The target is a zinc finger DksA/TraR C4-type domain-containing protein from Bacteroidota.

Target sequence: MNKEDLSKIKNKIEEEINNTKKLIKDYKNLTKPIAPENAIGRVSRMDAINNKSVIESVLRKTERKLKELLFAKKQYEKNIDFGKCIICNKEINIKRLFIMPYVKKCISCA

Starting minibinder sequence: QSLEEQALEIAQRFAAEFQRIMGYAIPEDAGDELLAVVENGRFRNVEEAYRALRRVFRRHVRRALRQQ

Structure prediction before any mutation:
């Protein structure tokens, strides 16, 4: 992987980490008990789709993806196995990494 | 910038849009379908690539919403 491609993927991972952290914060606010003084202010925005168990399921998925992104960040900071499949050790298609920087396996091992 | 490179950027933007809509990263199968369109698509221009990628994207968003 050349320096230019590595820089693009690093930037993408950082961007997705930041976005994922923001989504986790937003979802956690949606799962908190409604304080009495806030009940009216939150009703119009979220009541139609607020199923607490659905929101909690999405939150868990989002937290798992953050862990995968942080793993990828740790690997590129070490600069040894970044971009390699954890099963077969072959290079992961750079385009696959560009679309989904969280992946740890090549398409064949996934 | 080649047509394939433009299609790849569009695919990446749809993967980001999936996360914005659904609240979690695009599933690997959906992302790999976007990639397959980029690599195997026979587009004459960027608008054709965009429509093909949008079709894949919309299908996966609908699927994800039904499973919630």
């Amino acid at each position: 992987m050349n320096k230019e491609d590595l820089s693009k993927i690093k930037n993408k991972i950082e961007e997705e980490i930041n976005n994922t952290k923001k989504l986790i914060k937003d979802y956690k606010n949606l799962t908190k008990p409604i304080a009495p003084e806030n009940a009216i202010g939150r009703v119009s925005r979220m009541d139609a789709i607020n199923n607490k168990s659905v929101i909690e399921s999405v939150l868990r998925k989002t937290e798992r993806k953050l862990k995968e992104l942080l793993f990828a960040k740790k690997q590129y900071e070490k600069n040894i196995d970044f971009g390699k499949c954890i099963i077969c050790n072959k290079e992961i298609n750079i385009k696959r990494l560009f679309i989904m920087p969280y992946v740890k396996k090549c398409i064949s091992c996934a | 910038q080649s047509l394939e490179e433009q299609a790849l950027e569009i695919a990446q933007r749809f993967a980001a849009e999936f996360q914005r809509i659904m609240g979690y990263a695009i599933p690997e199968d959906a992302g790999d379908e976007l990639l397959a369109v980029v690599e195997n698509g026979r587009f004459r221009n960027v608008e054709e690539a965009y429509r093909a990628l949008r079709r894949v994207f919309r299908r996966h968003v609908r699927r994800a919403l039904r499973q919630q």

All structures and binding outcomes below are computed predictions, with no experimental measurements behind them.

The first trial replaces Q with M at position 12, in the binder's first helix, where the glutamine hydrogen-bonds to target K12 and rests against both that residue and F98. Seemingly, the variant's predicted affinity for the target is higher than that of the starting design. M12 gives up the hydrogen bond and lies against target F98 and I99, while binder L8 loses its contact with F98. A flexible, nonpolar side chain probably suits this hydrophobic patch better than an amide does. The variant becomes the parent sequence, the best design so far and the one on which further replacements are made.

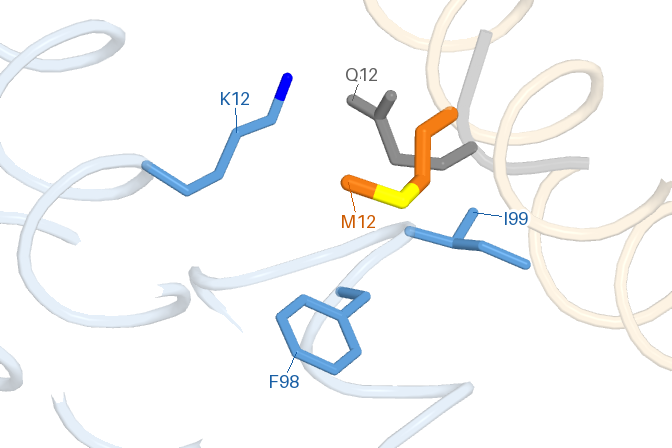
Q to M at position 12, with the old side chain in gray, the new one in orange and target K12, F98 and I99 in blue. Here and below, any dashes link polar atoms that lie close in one sampled model; a bond that most other predictions lack is treated as absent in the text.

Trial 2 replaces A with E at position 25, a binder loop residue that touches target K65 and Y102. In the calculation, this appears to compromise binding. E25 keeps both contacts and binder L8 regains target F98, but the new carboxylate sits close to target E16. Repulsion between the two acids may contribute, as may the cost of partly shielding a charge from water. The replacement is dropped.

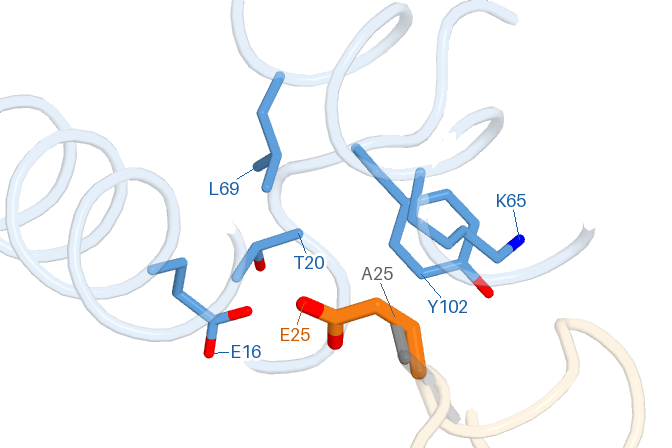
A to E at position 25, with target E16, T20, K65, L69 and Y102.

Trial 3 makes two replacements in the first helix, E to S at position 4 and M to L at position 22. Binder E4 forms a salt bridge with target K95, and M22 only grazes target Y27 and V58. Adding the pair should leave predicted binding about the same. S4 makes marginal contact with K95, which also loses its salt bridge to binder E39. L22 is as peripheral as the methionine, and binder L8 regains target F98. The salt bridges to K95 may be worth little, although opposing effects could cancel here. Neither replacement is kept from this trial.

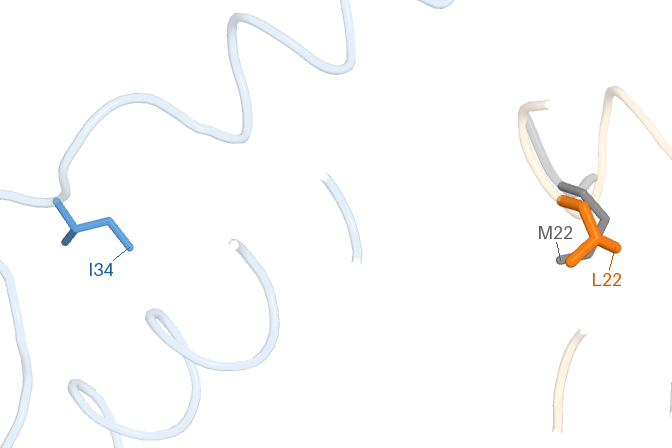
M to L at position 22, with target I34.

Trial 4 makes E to S at position 4 alone, again removing the glutamate that pairs with target K95. The binder bearing it is predicted to perform much like the parent sequence, which stays unchanged. S4 only brushes K95, and binder E39 loses both its salt bridge and its packing with that lysine. These ion pairs seem dispensable, as is common where water competes for surface charges.

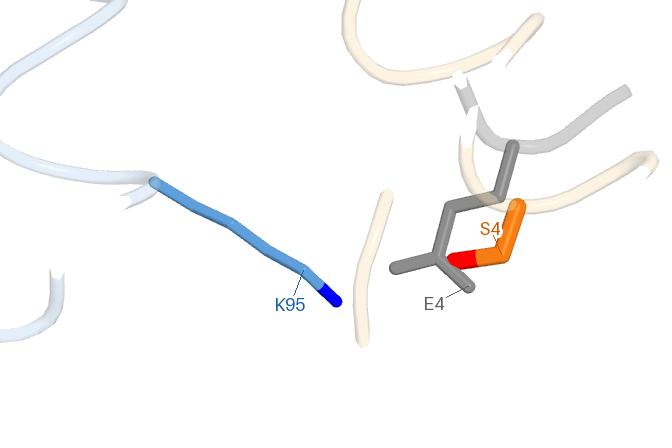
E to S at position 4, with target K95.

Trial 5 combines E to F at position 17 with D to M at position 32. Binder E17, in the first helix, has no stable target contact, whereas D32, in the second, forms a salt bridge with target R96 and touches I107. Introduced into this binder, the pair is a large setback for predicted binding. The variant cannot be placed reliably on the target, so its contacts are unknown. Losing the charge that faces R96 is a plausible cause, but the new aromatic group could also disturb the binder. Both replacements are discarded.

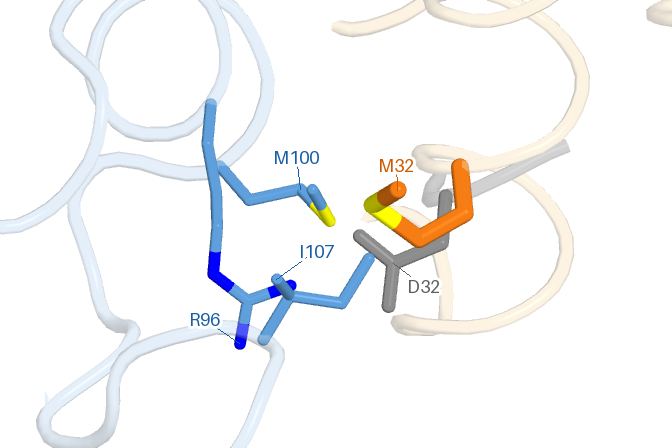
D to M at position 32, with target R96, M100 and I107.

Trial 6 combines R to D at position 20 with F to L at position 57. Binder R20, in the first helix, forms a salt bridge with target E37, while F57, in the third, has no lasting target contact. Put simply, this binder is expected to stick far less tightly than the parent sequence, and it is set aside. Neither new residue engages the target steadily. An acid may be unwelcome near target E37, or the smaller leucine may loosen the binder's own packing; the trial does not separate these possibilities.

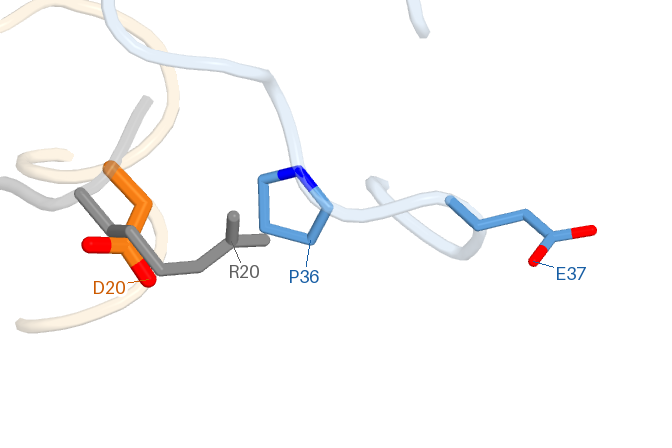
R to D at position 20, with target P36 and E37.

Trial 7 changes neighbors in the first helix, L to F at position 8 and E to Q at position 9. Binder L8 lies against target K95 and I99, and E9 has no regular partner on the target. The variant's computed affinity seems far lower than that of the parent sequence. No dependable bound arrangement emerges. A rigid phenyl ring may not fit the space that leucine occupies, though a contribution from position 9 cannot be excluded. Neither replacement is retained.

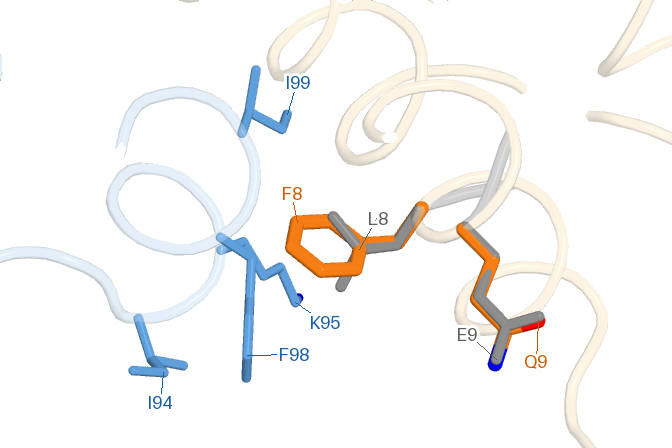
L to F at position 8 and E to Q at position 9, overlaid on the earlier design's pose, with target I94, K95, F98 and I99.

Trial 8 replaces R with V at position 20, removing the arginine that pairs with target E37. According to the prediction, this appears roughly neutral, and the parent sequence keeps its arginine. V20 makes no persistent target contact, so the salt bridge seems unnecessary. The loss in trial 6 therefore more likely reflects the aspartate itself, the leucine at position 57, or both.

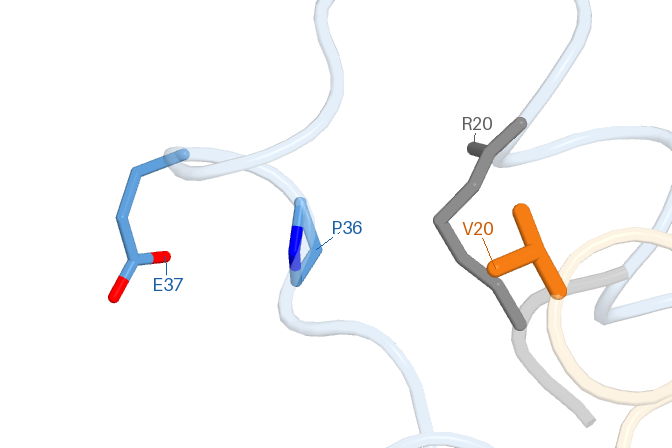
R to V at position 20, with target P36 and E37.

Trial 9 combines E to S at position 4 with G to A at position 31. Binder E4 pairs with target K95, and G31, in the second helix, scarcely reaches target I99 and M100. Adding these replacements should make modelled binding far tighter. A31 settles against target M100, S4 hydrogen-bonds to K95, and binder Q19 gains a hydrogen bond to target K65. Meanwhile, binder A11 and A25 lose contact with target I99 and Y102, respectively, and the binder's G23 backbone loses its hydrogen bond to target T62.

Because the serine alone is neutral in trial 4, the alanine probably drives the gain, although the two may cooperate. Its methyl group adds nonpolar contact, and alanine generally stabilizes a helix better than glycine does. Both replacements join M12 in the new parent sequence.

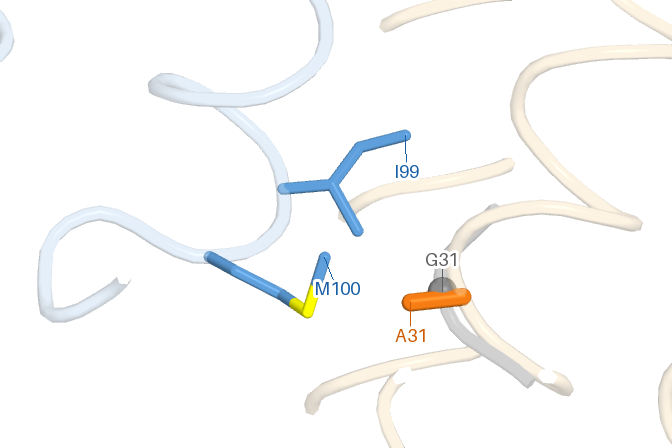
G to A at position 31, with target I99 and M100.

Trial 10 replaces S with R at position 4, where the serine hydrogen-bonds to target K95. The binder bearing arginine is predicted to underperform the parent sequence by a wide margin. R4 finds no steady partner on the target, although binder A11 regains target I99. Since glutamate and serine are both tolerated here, a long, positive side chain is probably a poor neighbor for the lysine. The serine stays.

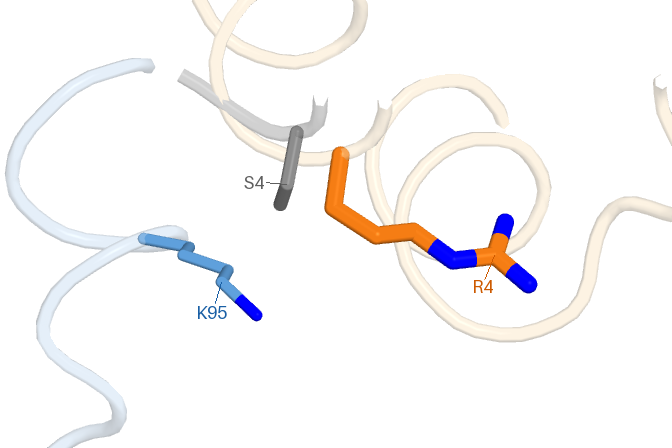
S to R at position 4, with target K95.

Trial 11 replaces Y with I at position 24, where the binder's loop tyrosine rests on target V58 and K61. In this binder, the replacement is a large setback for computed binding and is not kept. I24 holds K61 but loses V58. Elsewhere, binder A11 and Q19 pick up target I99 and L23, respectively, and binder S4 loses its hydrogen bond to target K95. The shorter, branched side chain likely cannot span the surface that the tyrosine ring covers.

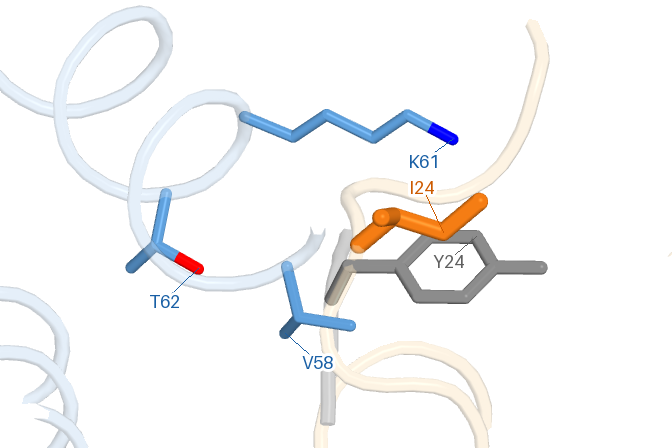
Y to I at position 24, with target V58, K61 and T62.

Trial 12 combines N to H at position 40, in the second helix, with E to R at position 47, in the third. Neither original residue is in sustained contact with the target. In short, the pair is predicted to make the binder stick less tightly. The new residues also lack steady contacts. The shifts at binder A11, Q19 and S4 seen in trial 11 recur, and the binder's G23 backbone regains its hydrogen bond to target T62. These indirect changes do not clearly explain the result. The parent sequence is unchanged.

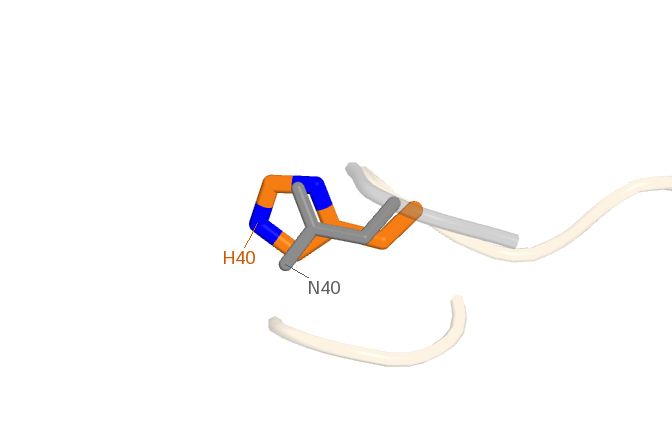
N to H at position 40, with no target residue close enough to be drawn.

Trial 13 makes two loop replacements, G to D at position 23 and I to S at position 26. The backbones of binder G23 and I26 hydrogen-bond to target Y27 and Y102, respectively. Compared with that of the parent sequence, the variant's predicted affinity is seemingly far lower. Its position on the target is too uncertain for contacts to be assigned. Glycine may permit a turn that aspartate strains, or isoleucine may brace the loop in a way that serine cannot. Both replacements are dropped.

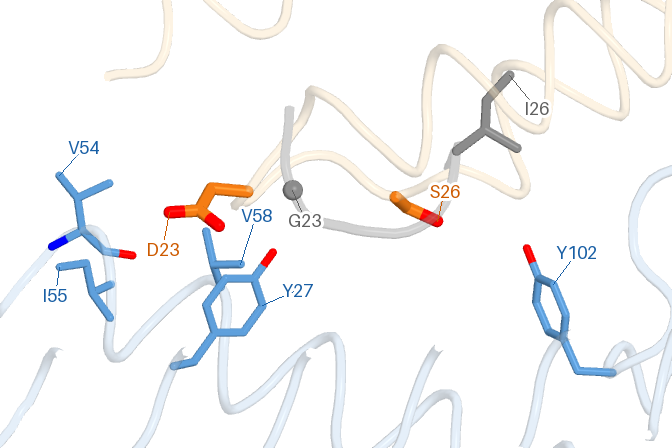
G to D at position 23 and I to S at position 26, overlaid on the earlier design's pose, with target Y27, V54, I55, V58 and Y102.

Trial 14 makes A to E at position 25 in the current parent sequence, where the alanine touches target K65. Per the calculation, this appears to compromise binding severely. E25 contacts target K65 and Y102, and the shifts elsewhere match those of trial 12, including loss of the hydrogen bond from binder S4. The close approach to target E16 is not seen this time, so that repulsion cannot readily account for both results. The site may simply accommodate a small, uncharged residue better. The alanine is retained.

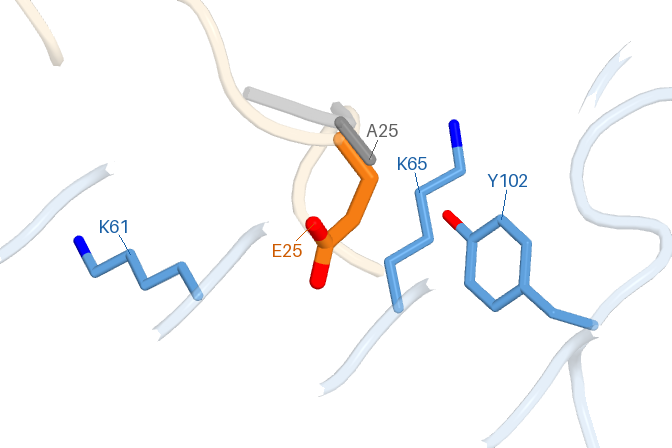
A to E at position 25, with target K61, K65 and Y102.

Trial 15 replaces E with D at position 9, a site in the first helix with no stable target contact. Adding this replacement is expected to make binding weaker. D9 likewise has no steady partner, and the rest of the interface shifts as in trial 12. No direct contact explains the loss, but aspartate favors helices less than glutamate does and may unsettle the segment carrying binder S4, L8 and M12. It is not carried forward.

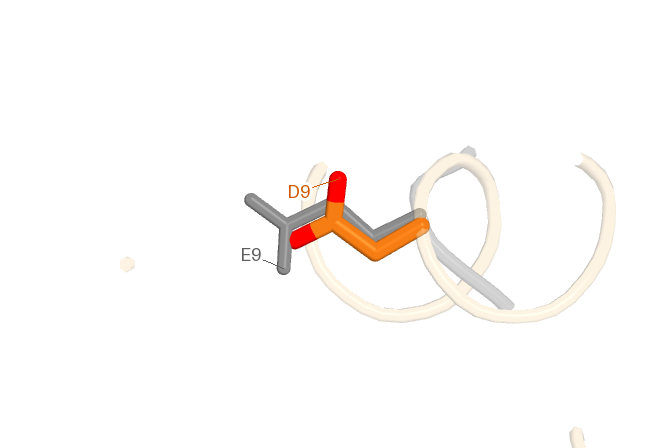
E to D at position 9, with no target residue near enough to be shown.

Trial 16 replaces Y with W at position 24, exchanging the ring that lies across target V58 and K61. The binder bearing tryptophan falls far short of the parent sequence in predicted binding and is discarded. W24 keeps V58 but loses K61, the reverse of isoleucine, while binder Q19 and A25 gain contacts with target L23 and Y102, respectively. Of the three residues tried here, only tyrosine reaches both partners, which suggests that shape matters more than bulk or hydrophobicity alone.

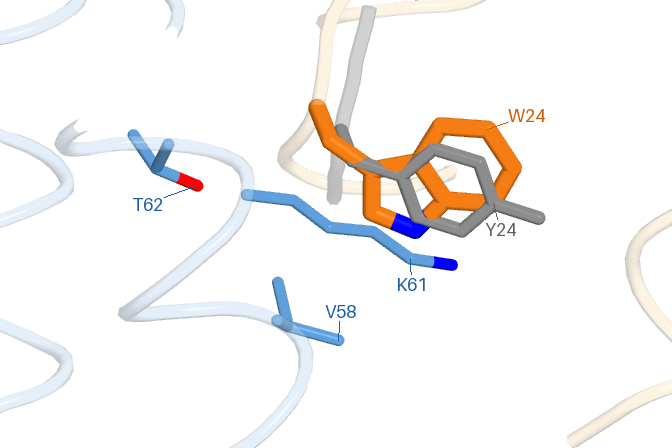
Y to W at position 24, with target V58, K61 and T62.

The best design overall is that of trial 9, which carries E to S at position 4, Q to M at position 12 and G to A at position 31. It is predicted to bind far better than the starting design, and its interface is modelled with confidence.

Final sequence: QSLSEQALEIAMRFAAEFQRIMGYAIPEDAADELLAVVENGRFRNVEEAYRALRRVFRRHVRRALRQQ

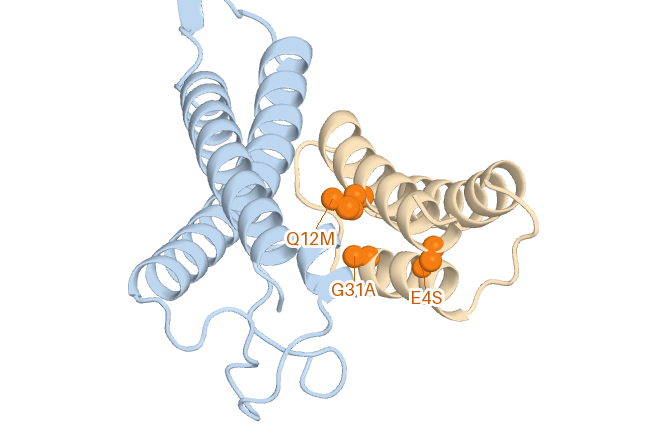
The whole final complex, with the target in pale blue, the binder in pale orange and the side chains that differ from the start as orange spheres.

Taken together, the predictions favor a binder that covers target F98, I99 and M100 with well-fitted nonpolar side chains: leucine at positions 8 and 35, methionine at 12 and alanine at 31. Beside this patch, binder E28 and D32 supply negative charge for target R96, although neither is tested alone. Binder S4, Q19 and E39 add hydrogen bonds to target K95, K65 and N93, respectively. In the binder's loop, the predictions favor tyrosine at 24 to span target V58 and K61, and a small residue at 25, flanked by the backbone hydrogen bonds of G23 and I26. Salt bridges from binder positions 4 and 20 appear optional.

The predictions disfavor arginine at binder position 4, aspartate at 9, isoleucine or tryptophan at 24 and glutamate at 25. With less certainty, because the evidence comes from paired replacements, they also argue against enlarging L8, removing the acid at 32, placing an acid at 20 or altering G23 and I26. Positions without target contacts deserve care as well, since replacements there can also lower predicted binding.